# Mutating a nanobody against a DUF6922 domain-containing protein

The target is a DUF6922 domain-containing protein from Cytophagales.

Target sequence: MMLKLRRPLFWDIKESDIEKVIAESPEWVIPRVFDYGTLADIREVINLYGEEKTKEMLSRNKMKPLVRSMAYLFLQFDPEKRYAS

Starting nanobody, numbered sequentially rather than by an antibody scheme: QVQLAESGGGLVQPGGSLRLSCSASGGSSYLLLMGWYRQAPGKQRELVASIVELGGVLTNYADSVKGRFTISRDNVEKRVYLEMNNLKPEDTAVYYCNALNRDDEYWGQGTQVTVSS

Structure prediction before any mutation:
């Protein structure tokens, strides 16, 4: 099976459902990858969904500190103006 | 609970150098991101440099300090360093150590850096 994202990121999802979750639930997948993924996983999820979709999905909920830092580093996305001069 | 302590601040002339150090103690032994912020009077706190380890290592620098400042970390001793060269008056600020694990953010008390002739 050729998954677009690494299987260990989906530890709580039934294997037969992973492809469907990736295809249909970016609002769940994107924050998961920013929170638990490696640097490579974060690059891959941005490549998969695109920068604008990724920012949109991340903005729907308050970001944990690490997610907020990764959003800034990879996307220059800083909606709370925490890092900008 | 992680506690961060900065050292190495002080008064220096333009063109000078300083090396900031930050030690982490207590709490979780693994910090995913460590970094330095600064805040000058009347200005917003801004990111100066960060170093993150998430299956690889990535450093990031504010444009205003690229080529002059270097961040590094020592994971065994739980320290992060900021080597500051060719200092300018606009680098004058309180510098804060920052660290993240997955769920929490930690800050130091700050150390004053003053660059003045």
């Amino acid at each position: 099976m050729m998954l677009k994202l690494r299987r260990p990121l989906f530890w709580d999802i039934k294997e037969s459902d992973i492809e469907k979750v990736i295809a249909e639930s970016p609002e769940w997948v994107i924050p998961r990858v920013f929170d638990y993924g490696t640097l490579a996983d974060i690059r891959e999820v941005i490549n998969l969904y695109g920068e604008e979709k990724t920012k949109e999905m991340l903005s729907r909920n308050k970001m944990k500190p690490l997610v907020r830092s990764m959003a800034y580093l990879f996307l220059q996305f800083d909606p709370e103006k925490r890092y900008a001069s | 609970q992680v506690q961060l302590a900065e050292s190495g601040g002080g008064l220096v002339q333009p063109g000078g150098s300083l090396r900031l150090s930050c030690s982490a103690s207590g709490g979780s032994s693994y910090l995913l991101l460590m970094g330095w912020y600064r805040q000058a009077p009347g200005k917003q706190r801004e990111l100066v440099a960060s170093i993150v380890e998430l299956g690889g290592v990535l450093t990031n620098y504010a444009d205003s300090v690229k080529g002059r400042f270097t961040i590094s970390r020592d994971n065994v001793e739980k320290r992060v360093y900021l080597e500051m060269n060719n200092l300018k008056p606009e680098d004058t600020a309180v510098y804060y150590c920052n660290a993240l694990n997955r769920d929490d953010e930690y800050w130091g008390q700050g150390t004053q850096v003053t660059v003045s002739s």

All structures and binding effects here are computed predictions, not measurements.

## Candidate 1: Leu32Pro/Leu54Lys

In the starting binder, Leu32 in CDR1 rests against target Leu66. Leu54 in CDR2 contacts target Thr38, Leu39 and Met70, with a main-chain hydrogen bond to Leu39. The predicted effect on affinity is beneficial, and both mutations are kept.

Pro32 retains its contact. Lys54 gives up target Thr38 but adds hydrogen bonds to the backbone of target Asp35 and Gly37, while binder Arg102 gains a salt bridge to Asp35. Either the new polar contacts or a stiffer CDR1 could be responsible.

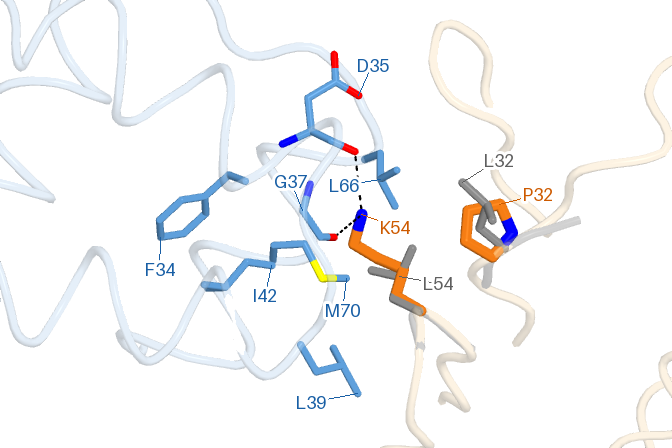
Leu54Lys and Leu32Pro, with old side chains gray, new ones orange, and target residues including Asp35, Gly37 and Leu66 blue. Each close-up shows one of several predicted models, with close polar atoms joined by dashes; a bond that most other predictions lack is treated as absent in the text.

## Candidate 2: Leu33Trp/Asp103Ser

Leu33 in CDR1 only grazes target Ser69, Met70 and Leu73, while Asp103 in CDR3 forms a salt bridge with target Lys64. As I read the prediction, this pair is about neutral for binding, so it is not adopted.

Trp33 settles against target Ser69, Leu73 and Tyr83, and binder Val52 reaches Leu73 too, but Ser103 loses the salt bridge. Added packing may offset the lost charge pair, or neither may matter much.

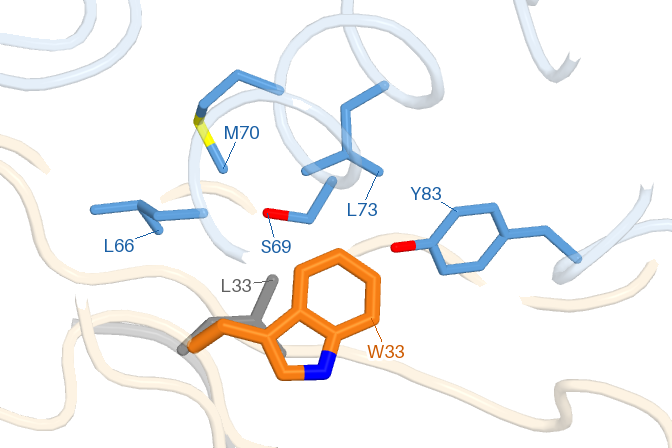
Leu33Trp beside target Ser69, Leu73 and Tyr83.

## Candidate 3: Pro32His/Arg102Trp

Pro32 touches target Leu66. Arg102 in CDR3 lies against target Asp35 and Tyr36, holding Asp35 through a salt bridge and a hydrogen bond to its backbone. The variant is expected to fall short of the best design so far.

Both new rings keep the packing partners, but Trp102 makes neither polar interaction. That loss is a plausible cause, though removing the proline may contribute.

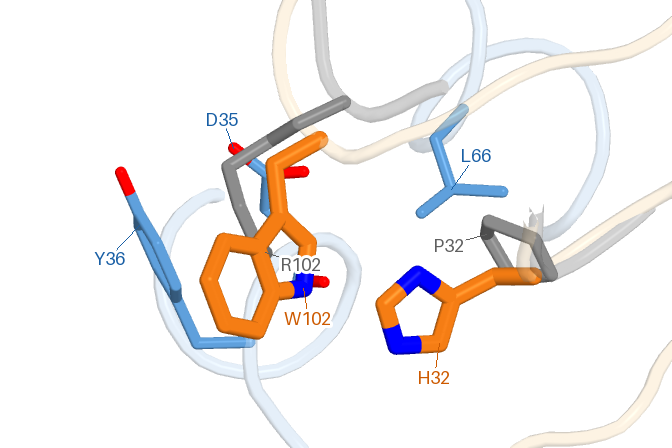
Arg102Trp and Pro32His with target Asp35, Tyr36 and Leu66.

## Candidate 4: Lys54Leu/Leu100Val

Lys54 hydrogen-bonds to the target backbone at Asp35, Gly37 and Leu39, and Leu100 in CDR3 contacts target Pro65. These mutations leave the modelled hold on the target tighter, and both carry forward alongside Pro32.

Leu54 keeps only the main-chain bond but regains target Thr38, and Val100 touches both target Pro65 and Leu66. Valine may fit this helix surface better, although its effect is not isolated. The lysine's extra hydrogen bonds appear dispensable.

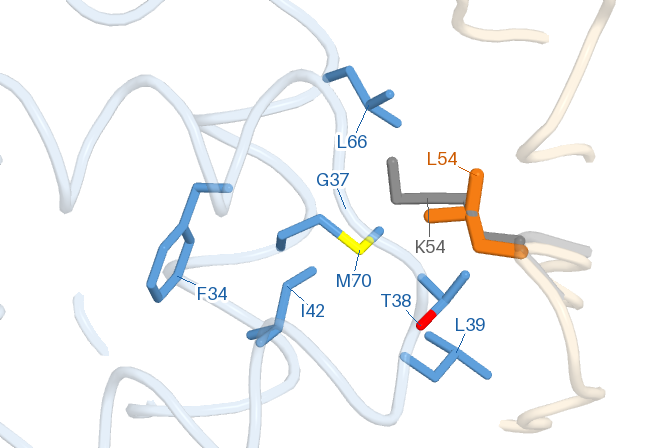
Lys54Leu near target Gly37, Thr38, Leu39 and Met70.

## Candidate 5: Gly55Asn/Glu105Gln

Gly55 in CDR2 brushes target Thr38, and Glu105 in CDR3 forms salt bridges with target Arg68 and Arg82. The computed effect on affinity is strongly detrimental.

Asn55 now leans on target Thr38, but Gln105 finds no stable partner. Glutamine has nearly glutamate's shape without its charge, which suggests the arginines need an acid. The loop may also depend on glycine's backbone freedom.

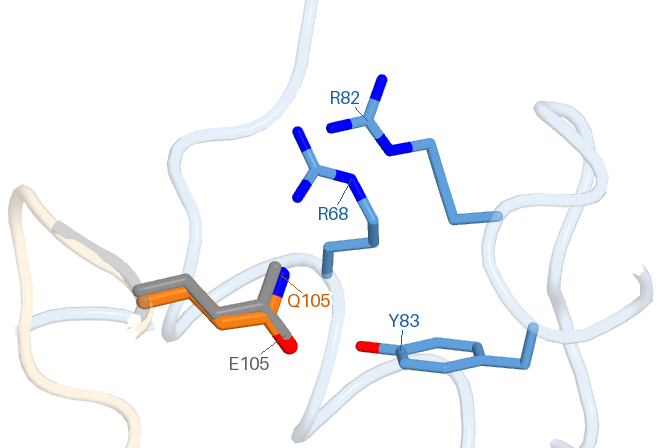
Glu105Gln with target Arg68, Arg82 and Tyr83.

## Candidate 6: Pro32Val/Val100Ile

Pro32 sits against target Leu66, and Val100 against target Pro65 and Leu66. The way I see it, the prediction is a loss for binding.

Both replacements keep those partners, and binder Glu105 even adds contact with target Pro65, so the contacts do not explain the result.

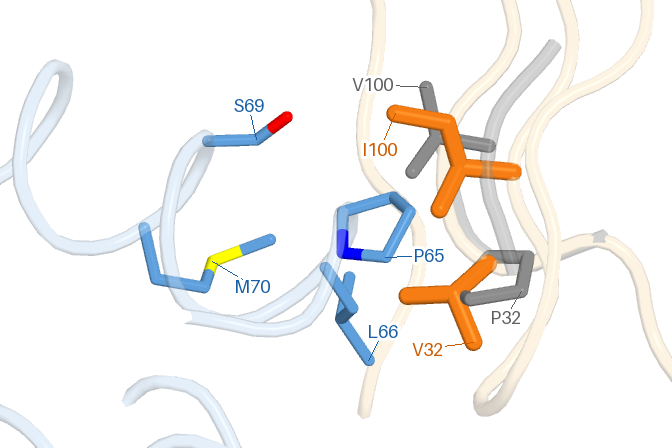
Val100Ile and Pro32Val beside target Pro65 and Leu66.

## Candidate 7: Leu33Phe/Leu54Tyr

Leu33 lightly touches target Ser69, Met70 and Leu73, while Leu54 rests on target Thr38 and Leu39. Given these mutations, binding is expected to fall far short of the best design so far.

Phe33 engages target Ser69 and Leu73. Tyr54 spreads along target residues 36 to 39 and hydrogen-bonds to the backbone of Tyr36. Since the larger Trp33 seems tolerated in candidate 2, I suspect the tyrosine fits awkwardly, though the contacts show no obvious fault.

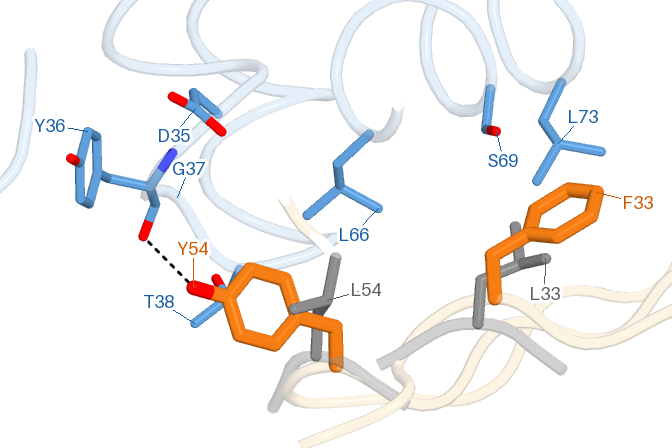
Leu54Tyr and Leu33Phe with target Tyr36, Thr38, Ser69 and Leu73.

## Candidate 8: Arg102Thr/Asp103Ser

These CDR3 neighbours form salt bridges with target Asp35 and Lys64, respectively. Replacing them leaves the predicted grip looser than in the best design so far.

Thr102 merely touches target Asp35, and Ser103 skims target Pro65, so both bridges are gone. Ser103 also appears in the neutral candidate 2, making the missing arginine the likelier cause.

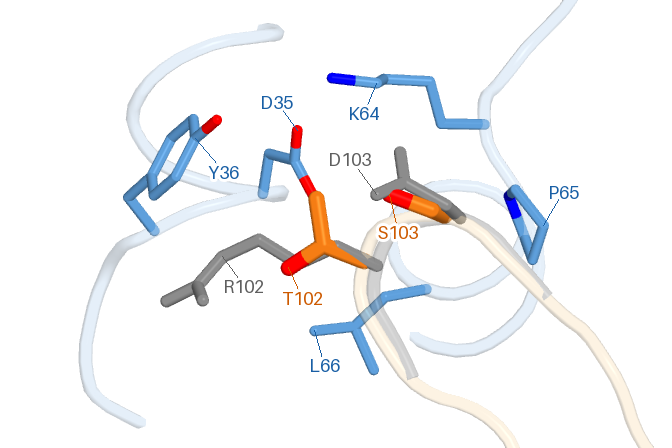
Arg102Thr and Asp103Ser near target Asp35, Tyr36 and Lys64.

## Candidate 9: Pro32Phe/Gly55Ile

Pro32 contacts target Leu66, while Gly55 hardly reaches target Thr38. The modelled effect on affinity is severely detrimental.

Phe32 stays on target Leu66. Ile55 takes up contact with target Thr38, and binder Leu54 loses it. A branched side chain at 55 may disturb the CDR2 turn, with a possible further cost from losing the proline.

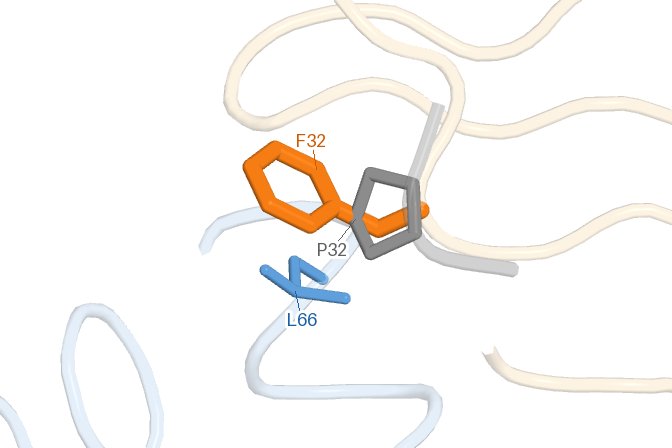
Pro32Phe next to target Leu66.

## Candidate 10: Leu58Tyr/Asp104Glu

Leu58 in CDR2 lies against target Phe74, and Asp104 in CDR3 grazes target Pro65. I read this pair as a predicted loss for binding.

Tyr58 contacts target Leu39 instead of Phe74, while Glu104 remains peripheral. The ring may suit this hydrophobic patch less well than leucine does.

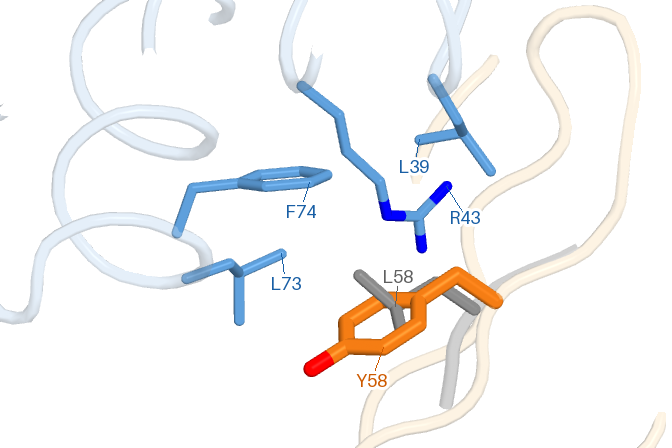
Leu58Tyr among target Leu39, Leu73 and Phe74.

## Candidate 11: Gly56Tyr/Val100His

Gly56 in CDR2 makes glancing contact with target Leu39, and Val100 sits on target Pro65 and Leu66. This variant is expected to bind far less well than the best design so far.

The binder cannot be placed reliably, so there are no new contacts to interpret. Crowding at 56 and a polar ring against a nonpolar patch at 100 are both possible explanations.

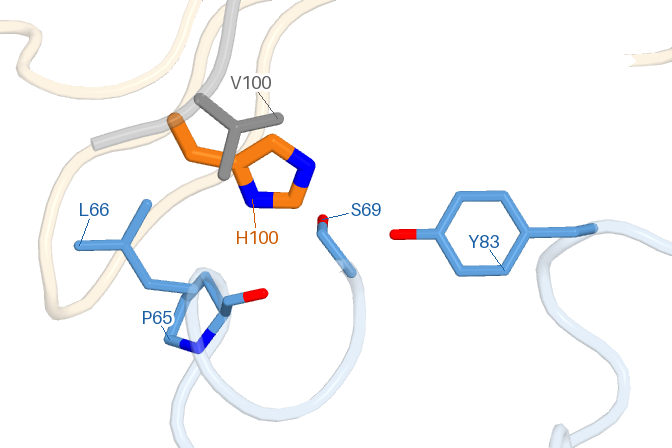
Val100His with target Pro65, Leu66, Ser69 and Tyr83.

## Candidate 12: Val57Pro/Val100Ala

Val57 in CDR2 only brushes target Leu39, whereas Val100 is seated against target Pro65 and Leu66. The mutations leave the computed hold much looser.

Pro57 stays marginal, and Ala100 scarcely reaches target Leu66 and Ser69. New contacts elsewhere, including binder Glu105 and Trp107 with target Tyr83, do not compensate. Alanine is probably too short, and proline may distort CDR2.

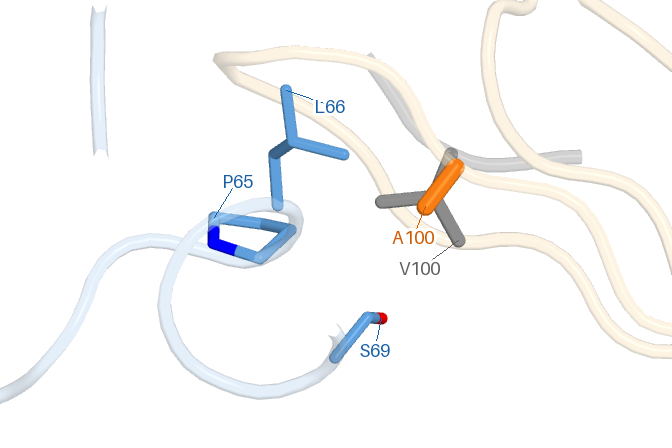
Val100Ala beside target Pro65, Leu66 and Ser69.

## Candidate 13: Leu54Val/Gly55Ser

Leu54 covers target Thr38 and Leu39, with Gly55 just touching Thr38. The expected effect on affinity is strongly detrimental.

Val54 keeps the main-chain bond to target Leu39 but no longer packs against it, and Ser55 contacts target Thr38. Valine may lack the reach. This is also another large drop involving Gly55, although it never changes alone.

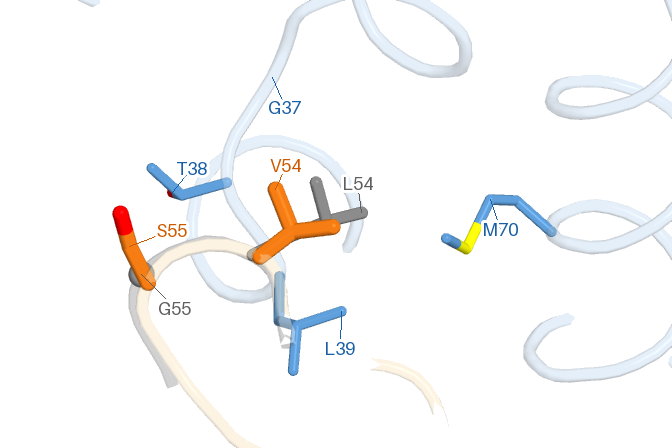
Leu54Val and Gly55Ser near target Thr38 and Leu39.

## Candidate 14: Val57Trp/Arg102Tyr

Val57 skims target Leu39, while Arg102 bonds to target Asp35 and rests on Tyr36. As I see it, the model points to a large loss for binding.

Trp57 adds no real contact. Tyr102 touches target Asp35 and Leu66 without arginine's polar bonds, and binder Asp103 loses its bridge to target Lys64. Disrupted charge pairing along CDR3 is a likely contributor.

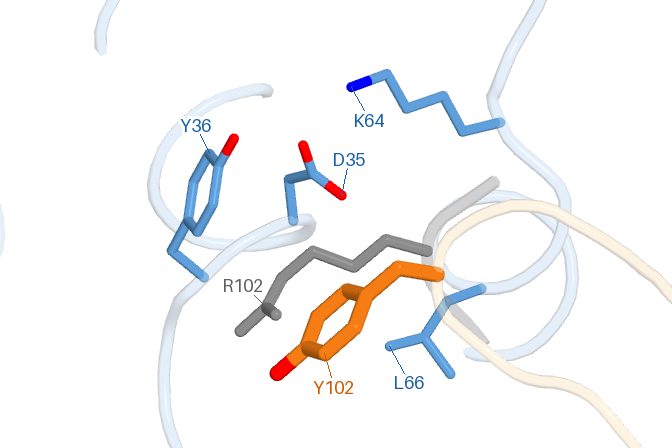
Arg102Tyr with target Asp35, Tyr36, Lys64 and Leu66.

## Candidate 15: Ser50Leu/Leu54Met

Ser50 in CDR2 hardly touches target Leu73, and Leu54 contacts target Thr38 and Leu39. The variant is expected to surpass the best design so far, and both mutations are kept.

Leu50 nestles against target Leu73. Met54 preserves leucine's contacts and extends to target Leu66 and Met70. Binder Tyr37 gains packing and a hydrogen bond with target Arg82, while binder Leu58 leaves target Phe74. Fuller hydrophobic coverage probably explains the gain, but the credit cannot be divided.

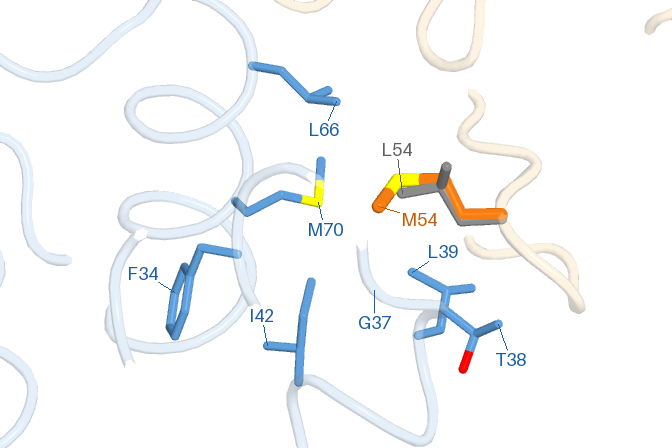
Leu54Met among target Thr38, Leu39, Leu66 and Met70.

## Candidate 16: Leu58Met/Glu105Pro

Leu58 now rests on target Leu73, and Glu105 still pairs with target Arg68 and Arg82. These mutations leave the predicted hold far looser.

Met58 adds target Phe74, but Pro105 trades both salt bridges for contact with target Pro65. Binder Tyr37 lets go of target Arg82, and binder Asn101 loses a main-chain bond to target Leu66. As in candidate 5, I suspect the missing acid, perhaps compounded by a reshaped CDR3.

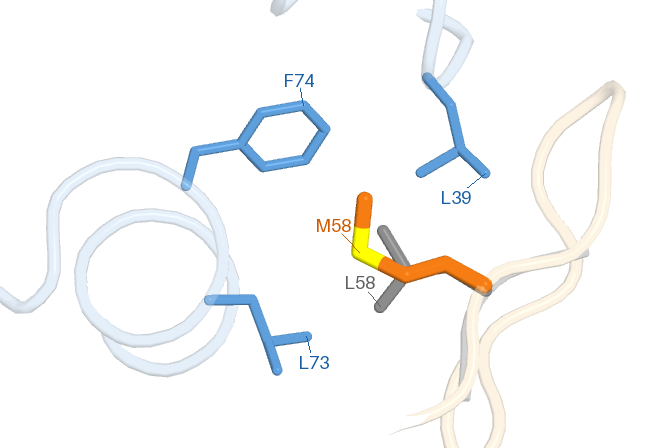
Leu58Met beside target Leu39, Leu73 and Phe74.

## Candidate 17: Leu33Arg/Asn98Gln

Leu33 sits loosely by target Leu66, Ser69, Met70 and Leu73, and Asn98 in CDR3 grazes target Arg82. The predicted effect on affinity is heavily detrimental.

Arg33 hydrogen-bonds to target Ser69, Gln98 has no lasting contact, and binder Tyr37 loses target Arg82. The new bond probably cannot repay the cost of placing a charge in largely nonpolar surroundings.

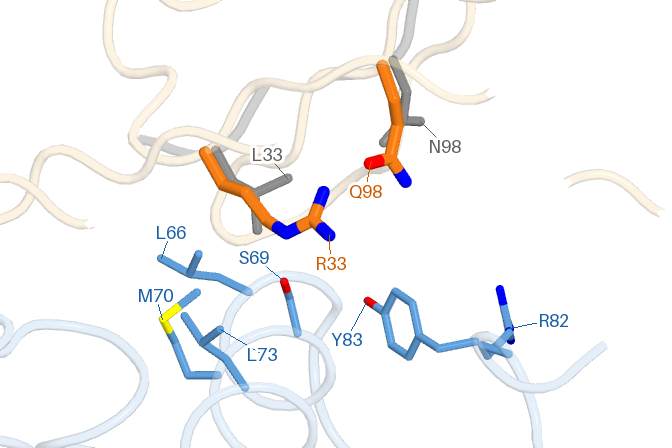
Leu33Arg and Asn98Gln with target Ser69, Leu73 and Arg82.

## Candidate 18: Leu50Pro/Met54Asp

Leu50 contacts target Leu73, while Met54 spans target Thr38, Leu39, Leu66 and Met70. My reading of the computed result is a loss for binding.

Pro50 keeps its partner, but Asp54 only brushes target Thr38 and loses the main-chain bond to Leu39. Nearby contacts shift too, with binder Val52 leaving target Met70. A short, charged side chain seems poorly suited to this hydrophobic site, and proline may strain the strand.

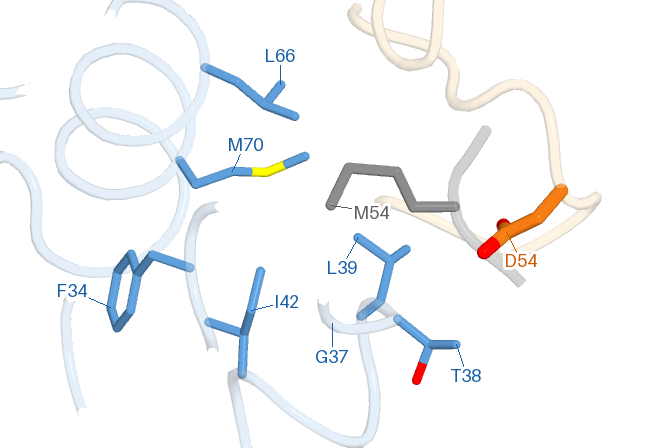
Met54Asp near target Thr38, Leu39, Leu66 and Met70.

## What the predictions favor

The best design overall is candidate 15, which carries Leu32Pro/Ser50Leu/Leu54Met/Leu100Val. It is predicted to bind far better than the start, with a confidently modelled interface.

Final sequence: QVQLAESGGGLVQPGGSLRLSCSASGGSSYLPLMGWYRQAPGKQRELVALIVEMGGVLTNYADSVKGRFTISRDNVEKRVYLEMNNLKPEDTAVYYCNAVNRDDEYWGQGTQVTVSS

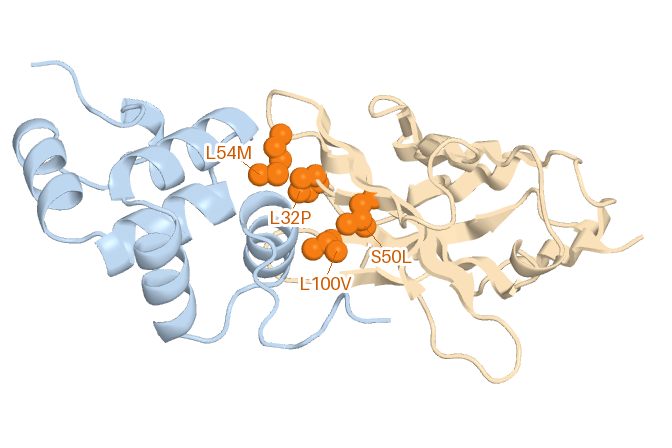
The final complex, with the target pale blue, the binder pale orange and side chains that differ from the start as orange spheres.

Because the mutations come in pairs, each positional preference is an inference. The predictions favor nonpolar side chains along the target helix from Pro65 to Leu73. On the binder, that means proline at 32, valine at 100 and leucine at 50, supported by Val52 and Leu58. Position 54 does best with a long, flexible methionine that reaches this helix while its backbone bonds to target Leu39.

Around that core, they favor matched charges: binder Arg102 facing target Asp35, and binder Glu105 pairing with target Arg68 and Arg82. The bridge from binder Asp103 to target Lys64 looks more negotiable.

They argue against replacing Gly55, Arg102 or Glu105, putting arginine at 33, using valine, aspartate or tyrosine at 54, or moving to either a smaller or a larger residue than valine at 100. Extra contacts alone do not reliably improve predicted binding.